User: The surface this binder covers, on a cupin from Halobacteria, is a patchwork of loops, strands and a little helix, with both charged and hydrophobic side chains.

The target sequence is MEHTDIDDVRQDPHPMGVNRDRRPVTDALGAEDVTVVRYELAPGEQFSGGLHTHHDQEEVFYVLAGTATFDIGPEPEPDHAEGHADGRPETETVAVGAGEAVRFPPGQFQCGRNESDGPVVGLAIAAPGSRHDWAALESFAPCGECDELTSHGVQEPDDGMTVYCNECGTELDVA

The starting minibinder, with three helices, is MTFEEEIEELKRELREFLEEDRPSSDDIDALFEKARQQYRRMRDNGASDDAIDQIKELLLFLLSMRDRYNR

Structure prediction before any mutation:
Amino acid sequence: MEHTDIDDVRQDPHPMGVNRDRRPVTDALGAEDVTVVRYELAPGEQFSGGLHTHHDQEEVFYVLAGTATFDIGPEPEPDHAEGHADGRPETETVAVGAGEAVRFPPGQFQCGRNESDGPVVGLAIAAPGSRHDWAALESFAPCGECDELTSHGVQEPDDGMTVYCNECGTELDVA
Amino acid sequence: MTFEEEIEELKRELREFLEEDRPSSDDIDALFEKARQQYRRMRDNGASDDAIDQIKELLLFLLSMRDRYNR
């Protein structure tokens, strides 16, 4: 058995600074089958850099303090995806307060944020596995060929890494 | 220096860069290439899965910045 004070777990800030107090509890405990990350979000911060999903994991957010707002979607709609005039996907919102939890099944896009004027503290819990498979990640990002926000996937051929646009198929070599 | 410390140095360099009013596309390209070389070195030298995930996250962000500034 392993035990830690989460306040002693090293912070791993998001590279964009969308959050700063992000603590990978999984790594501190050596967990192998579950991912646990504690976040403390200052006003205006986000759990993630944008709308994304993990096709290999479900995610649960348990809010310990404050109220988080989650953008949810787009839901899979057969062949009738109309973009907004600015190319952004349609989303719904849900507020999740202290003592509440929300679950995102694999394939559901989401992005959680702190729209309040106080801190939000929460646990992100994902399973199965202690790490997501990067090939199962899909996220919305600008596509230079489409000139709009589109969903992108990741491929890891031959120890390399490629990002591809799901709308036009353009591939970008990362490594 | 550990791989984790090297990644933190790259992240610090990025933060200083973003504090400038107008980062150049050449500076973004240089940081992206530096991060790619770091990733390959870490893979070739058995870096932890956590360190590999951190550098991959950084690379994906830098790729999105490159596209914006190389137009």

How are mutations judged?

Model: Structures and outcomes alike are computed, not measured, with each verdict drawn from a predicted interface. Every variant is built on and compared with the template, the best design so far.

User: What about binder Arg36 to His with Leu59 to Trp? Both old residues rest on target Val174, and Arg36 hydrogen-bonds to its backbone.

Model: The variant ranks lower and is dropped. It has no reliable pose, but histidine may be too short for that bond, or tryptophan too bulky.

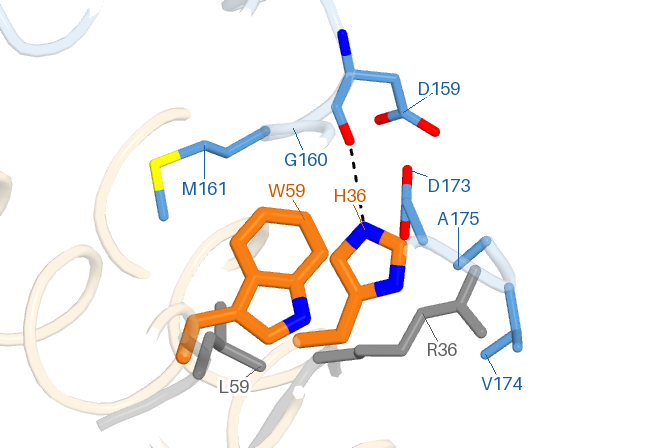
Leu59 to Trp and Arg36 to His near target Asp173, Val174 and Ala175, with old side chains gray, new ones orange and target residues blue. Throughout, dashed lines are the polar contacts of just the one model drawn; the text counts only contacts that most of the models share.

User: And Gln54 to Arg with Lys56 to Phe? Gln54 grazes target Arg10 and Asp12, while Lys56 lies against target Trp134 and Met161 and pairs with Glu156.

Model: The ranking hardly moves, so the template stays. Arg54 forms a salt bridge with target Asp12 but sits near the like-charged Arg10. Phe56 keeps the packing without the bridge. Gains and losses may cancel.

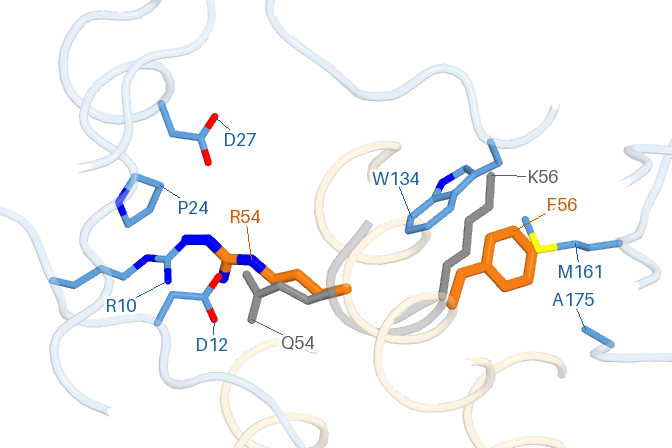
Lys56 to Phe and Gln54 to Arg, with target Arg10, Asp12, Trp134 and Met161.

User: How about Glu8 to Arg and Glu57 to His? Glu8 is near the target's Asp12, another acid. Glu57 touches target Pro15 and pairs with Arg22.

Model: Computed binding goes down, and neither is kept. The binder's placement is uncertain, though removing the acid opposite target Arg22 is a plausible cost.

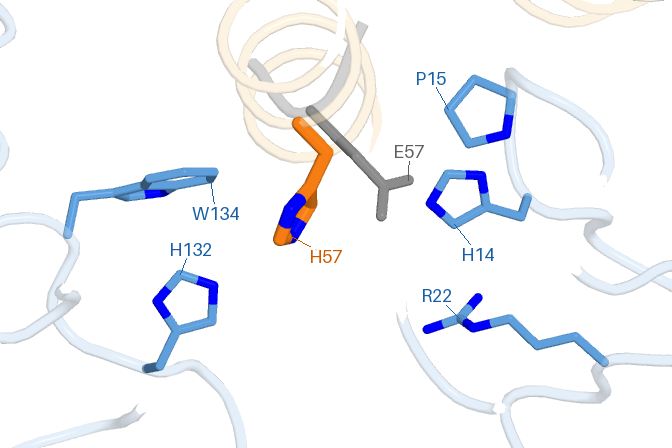
Glu57 to His near target Pro15, Arg22 and Trp134.

User: Suppose we combine Arg43 to Tyr, Asp49 to Leu and Leu59 to Glu? They respectively form a salt bridge and backbone hydrogen bond with target Asp159, brush Arg131 and pack against Val174.

Model: That ranks far worse and is discarded. No dependable pose emerges. Putting a charge against the hydrophobic target Val174 could be costly, but the three effects cannot be separated.

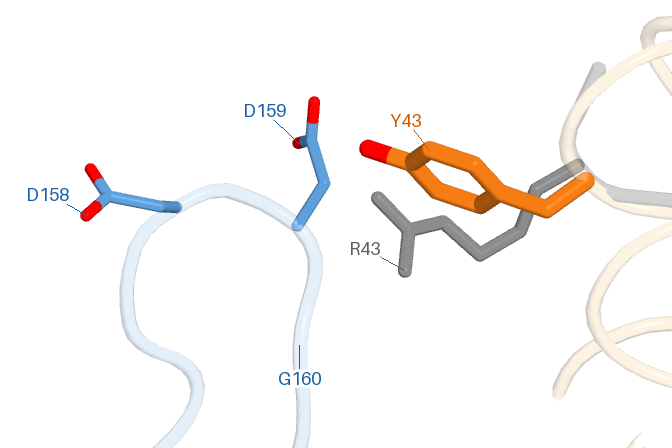
Arg43 to Tyr, overlaid on the earlier design's pose, beside target Asp158, Asp159 and Gly160.

User: What of Asp49 to Tyr with Leu59 to Val, again changing the residues by target Arg131 and Val174?

Model: The pair is computed to be unfavorable, leaving the template unchanged. The pose is again uncertain. Every Leu59 replacement so far accompanies a drop, suggesting that leucine's size and shape suit this spot.

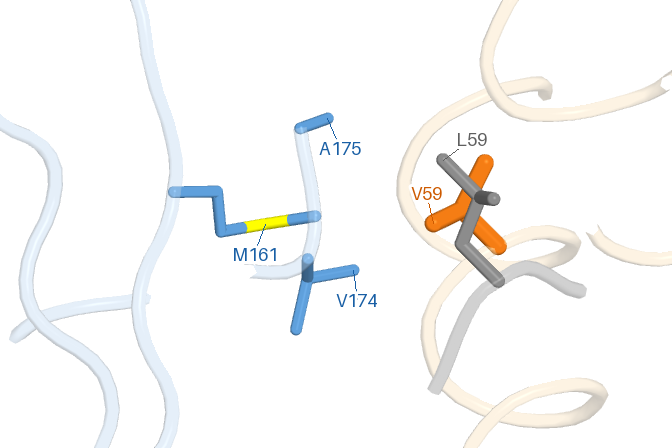
Leu59 to Val beside target Met161, Val174 and Ala175.

User: And Lys56 to Tyr with Glu57 to Phe? The originals pair with target Glu156 and Arg22, and touch Trp134, Met161 and Pro15.

Model: Computed binding falls sharply, so both are left behind. The model cannot place the binder with confidence. Neither ring can form a salt bridge, and since Phe56 is tolerated in another variant, position 57 is the stronger suspect.

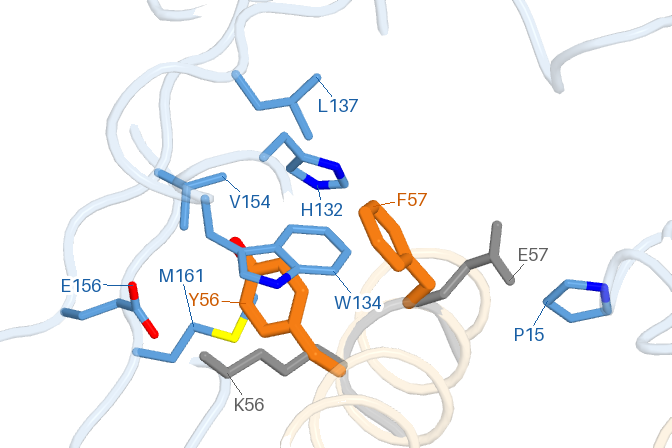
Glu57 to Phe and Lys56 to Tyr, overlaid on the earlier design's pose, near target Pro15, Trp134, Glu156 and Met161.

User: What happens with Glu8 to Asp and Asp67 to Gln? Glu8 neighbors target Asp12, and Asp67 only skims target Pro142, Cys143 and Gly144.

Model: This ranks higher and becomes the template. Asp8 forms a salt bridge with target Arg10, and Gln67 reaches target Leu172. The shorter acid may be better positioned, and a longer, neutral side chain may suit a hydrophobic neighbor. Either could account for the gain.

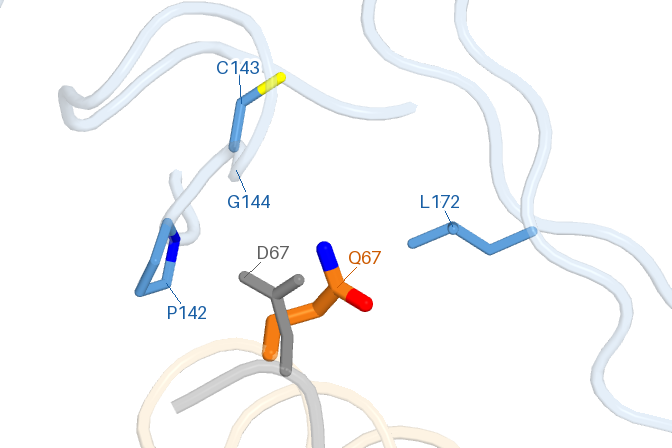
Asp67 to Gln near target Pro142, Cys143, Gly144 and Leu172.

User: What about Arg43 to Leu with Asp49 to Glu? In this template, Arg43 touches target Asp159 and bonds to its backbone, while Asp49 leans on target Arg131.

Model: The ranking is essentially level, and neither is adopted. Leu43 keeps the contact but loses the hydrogen bond, while Glu49 gains a salt bridge with target Arg131, possibly an even trade.

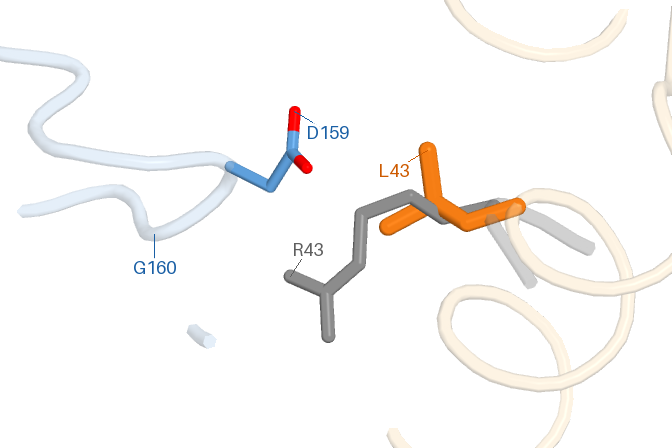
Arg43 to Leu beside target Asp159 and Gly160.

User: And Asp50 to Ile with Arg68 to Glu? Asp50 sits against the target's Asp27, and Arg68 hardly touches target Pro142.

Model: Computed binding goes up, and both enter the template. Ile50 keeps the contact without pressing two acids together, a likely benefit. Glu68 remains peripheral, though its contribution cannot be excluded. Binder Asp49 also picks up a salt bridge with target Arg131.

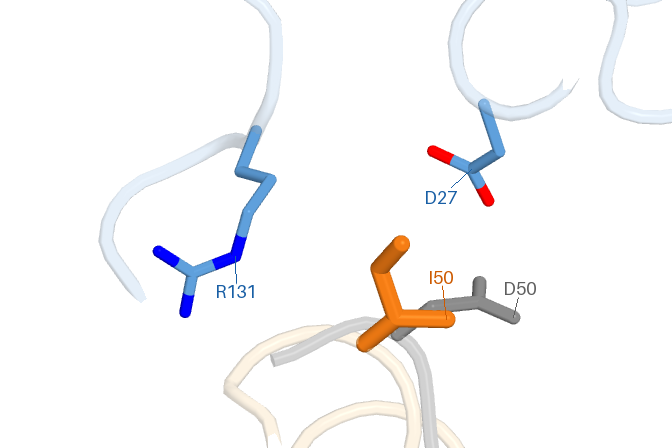
Asp50 to Ile near target Asp27 and Arg131.

User: How do Leu14 to Met, Tyr39 to Lys and Glu57 to Gln fare? Leu14 and Glu57 touch target Pro15, and Glu57 pairs with target Arg22, near Asp12. Tyr39 meets target Ala175 and bonds to Asp159's backbone.

Model: They rank much lower and are set aside. Met14 adds contact with target Met16, but Lys39 loses the hydrogen bond. Gln57 gives up the salt bridge and moves to target Trp134, and binder Lys11 loses its bond to target Pro13's backbone. The lost polar links probably outweigh the extra packing.

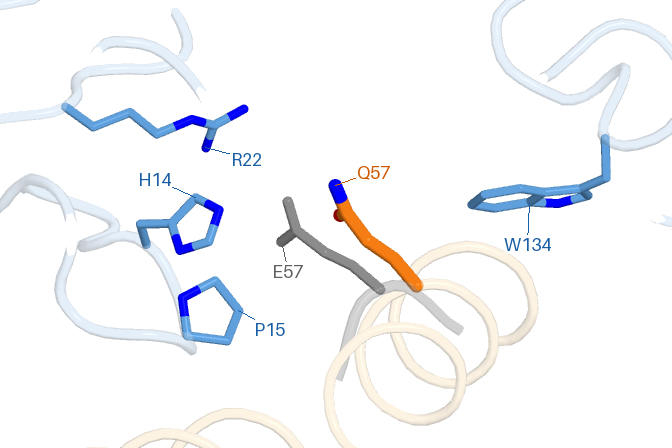
Glu57 to Gln near target Pro15, Arg22 and Trp134.

User: Consider Phe32 to Leu, Leu60 to Met and Arg71 to Leu. Phe32 here just grazes target Asp173 and Val174, Leu60 packs against target Trp134, Val154 and Met161, and Arg71 pairs with target Asp147.

Model: The set is predicted to be harmless but no better, so the template stands. Met60 extends to target Val163 and Val174, while Leu32 loses touch and Leu71 swaps its salt bridge for packing on target Pro142 and Asp147. These shifts may offset one another.

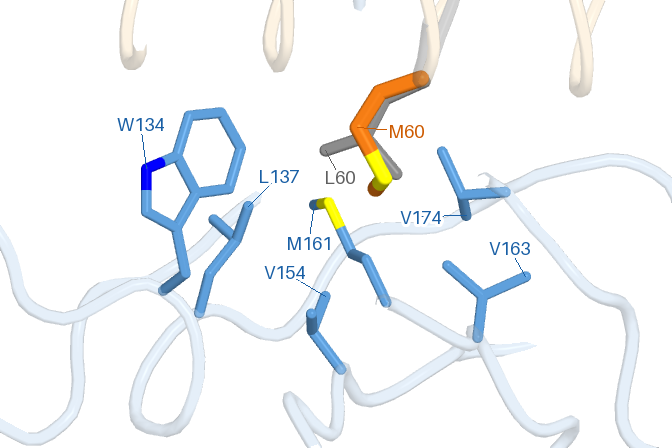
Leu60 to Met among target Trp134, Val154, Met161, Val163 and Val174.

User: What about Arg43 to Gln, Asp49 to Ala and Leu63 to Asn? Arg43 bonds to target Asp159's backbone, Asp49 pairs with target Arg131, and Leu63 packs against target Val163 and Leu172.

Model: The variant ranks better and takes over as template. Gln43 keeps the backbone bond, Ala49 loses the salt bridge, and Asn63 shifts to target Val174. Binder Arg36 gains a bond to target Asp173's backbone, and binder Gln67 meets target Pro142. The mutated residues' own contacts do not explain the gain, which may come from this slight reseating.

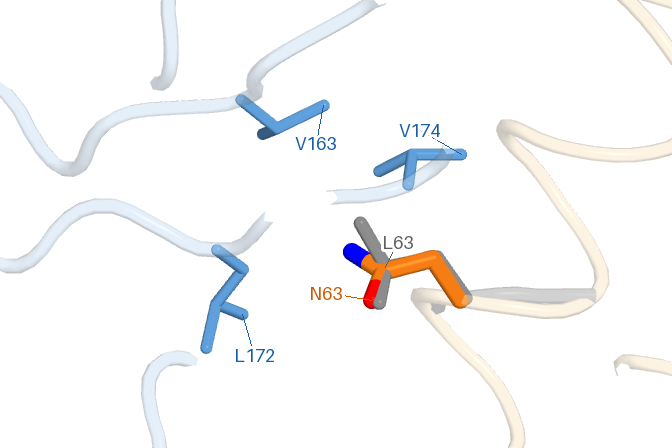
Leu63 to Asn near target Val163, Leu172 and Val174.

User: And Phe61 to Ser with Ser64 to Thr? Phe61 covers target His14, Met16 and Gly49, while Ser64 brushes target Ala141 and Pro142.

Model: Computed binding is about unchanged, and neither is retained. Ser61 touches target Pro15 and Met16, and Thr64 stays marginal. Binder Leu14 and Leu58 gain contacts on that same loop, perhaps compensating for the missing ring.

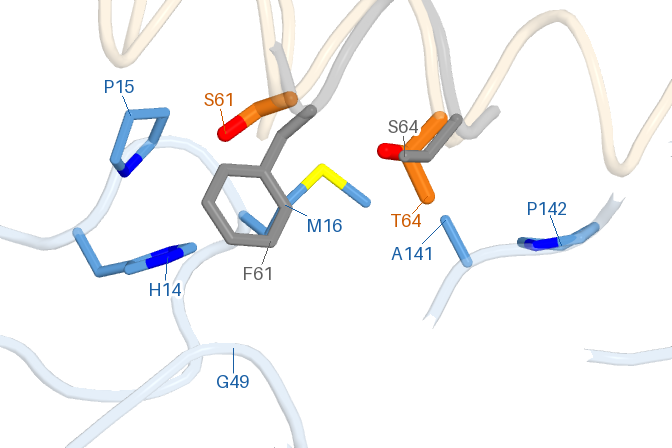
Phe61 to Ser and Ser64 to Thr, with target His14, Pro15, Met16, Ala141 and Pro142.

User: What of Phe32 to Ala, Asp53 to Gly and Gln67 to Glu? Phe32 now rests on target Val174, and Gln67 on target Pro142 and Leu172. Asp53 pairs with target Arg131 and hydrogen-bonds to Trp134.

Model: Together they are predicted to be very harmful, and the template holds. Ala32 loses contact, Gly53 loses both polar links, and Glu67 keeps only target Leu172. Binder Arg36 also loses both backbone bonds. Several anchors go at once, and glycine may weaken the helix too.

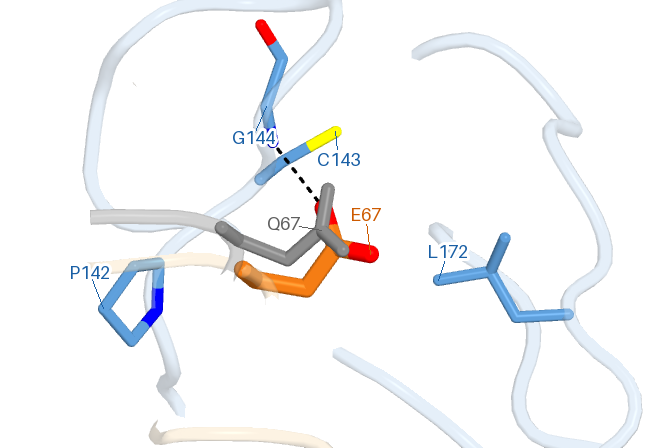
Gln67 to Glu near target Pro142, Gly144 and Leu172.

User: How about Tyr39 to Phe and Gln43 to Lys? Both originals bond to target Asp159's backbone, and Tyr39 touches target Ala175.

Model: This ranks about the same and is not carried forward. Phe39 packs against target Gly160 and Ala175, and Lys43 bonds to target Asp158's backbone instead. The tyrosine hydroxyl appears dispensable here.

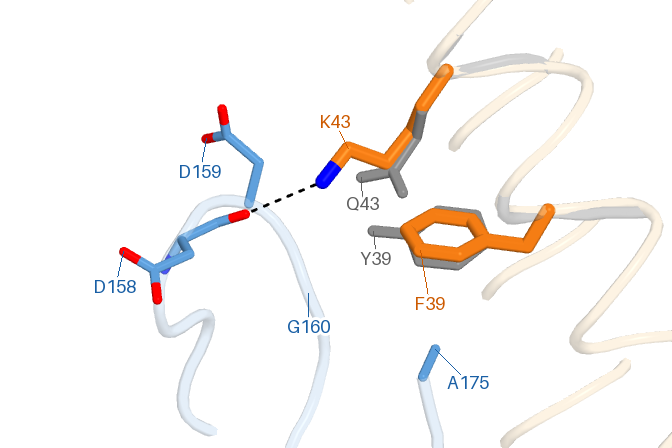
Tyr39 to Phe and Gln43 to Lys near target Asp158, Asp159, Gly160 and Ala175.

User: And Asp8 to Ser, Leu14 to Arg and Phe32 to Tyr? Asp8 pairs with target Arg10, near Asp12, while Leu14 and Phe32 rest on target Pro15 and Val174, respectively.

Model: Computed binding drops steeply, so none is kept. Ser8 loses contact, Arg14 lies against target Pro15 and Met16, and Tyr32 adds a bond to target Val174's backbone, while binder Leu59 loses that valine. The missing salt bridge could be responsible, as could a poorer fit at 14, where methionine also accompanies a large drop.

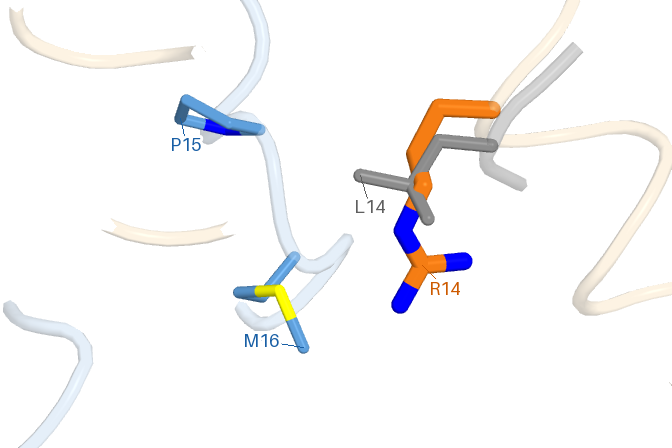
Leu14 to Arg beside target Pro15 and Met16.

User: What about binder Arg22 to Asn, Phe32 to Leu and Tyr39 to Phe? This arginine has no lasting target contact, Phe32 touches target Val174, and Tyr39 meets target Ala175 and Asp159's backbone.

Model: The effect is computed to be neutral, and the template remains. Asn22 stays off the interface, Leu32 only skims target Val174, and Phe39 keeps target Ala175. Binder Arg36 and Leu59 also reach that alanine, possibly making up for the small losses.

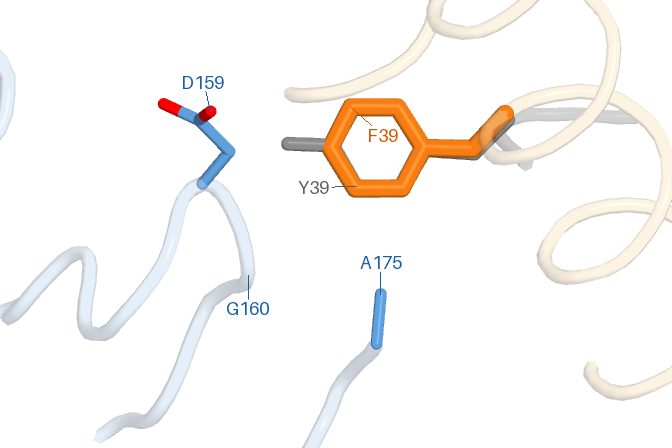
Tyr39 to Phe near target Asp159, Gly160 and Ala175.

User: Which design comes out best overall?

Model: The current template, which ranks far better than the start and has a confidently predicted interface. It carries Glu8 to Asp, Arg43 to Gln, Asp49 to Ala, Asp50 to Ile, Leu63 to Asn, Asp67 to Gln and Arg68 to Glu.

Its sequence is MTFEEEIDELKRELREFLEEDRPSSDDIDALFEKARQQYRRMQDNGASAIAIDQIKELLLFLNSMRQEYNR

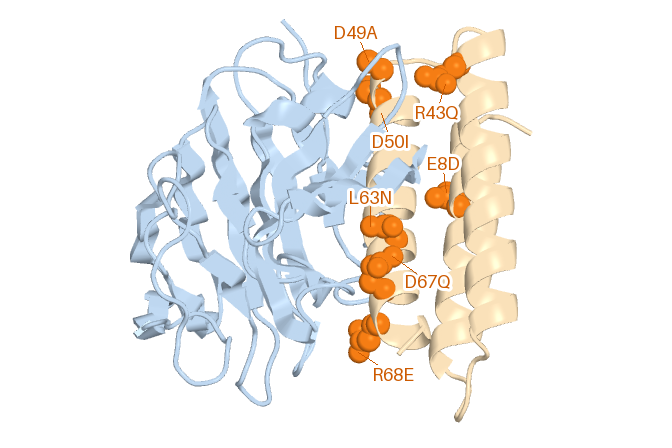
The whole final complex, with the target pale blue, the binder pale orange and side chains that differ from the start as orange spheres.

User: So what does this target want from a binder?

Model: No mutation is tested alone, so each preference is an inference. The predictions favor hydrophobic cover from binder Leu14 on target Pro15, Leu59 on Val174, and leucine or methionine at 60 on Met161. Binder position 32 accepts phenylalanine or leucine, and 39 either tyrosine or phenylalanine.

Around that packing, they favor binder acids facing target arginines: Asp8 at Arg10, Asp53 at Arg131 and Glu57 at Arg22. Binder Arg36 and Gln43 supply hydrogen bonds to the target backbone at Asp173, Val174 and Asp159. Uncharged side chains appear to suit binder position 50, opposite target Asp27, and positions 63 and 67, by target Val174 and Leu172.

The predictions argue against replacing binder Leu14, Leu59 or Glu57, removing the acids at 8 or 53, or placing an acid against target Asp27. Extra contacts alone do not ensure a higher ranking, especially when they come at the expense of those anchors.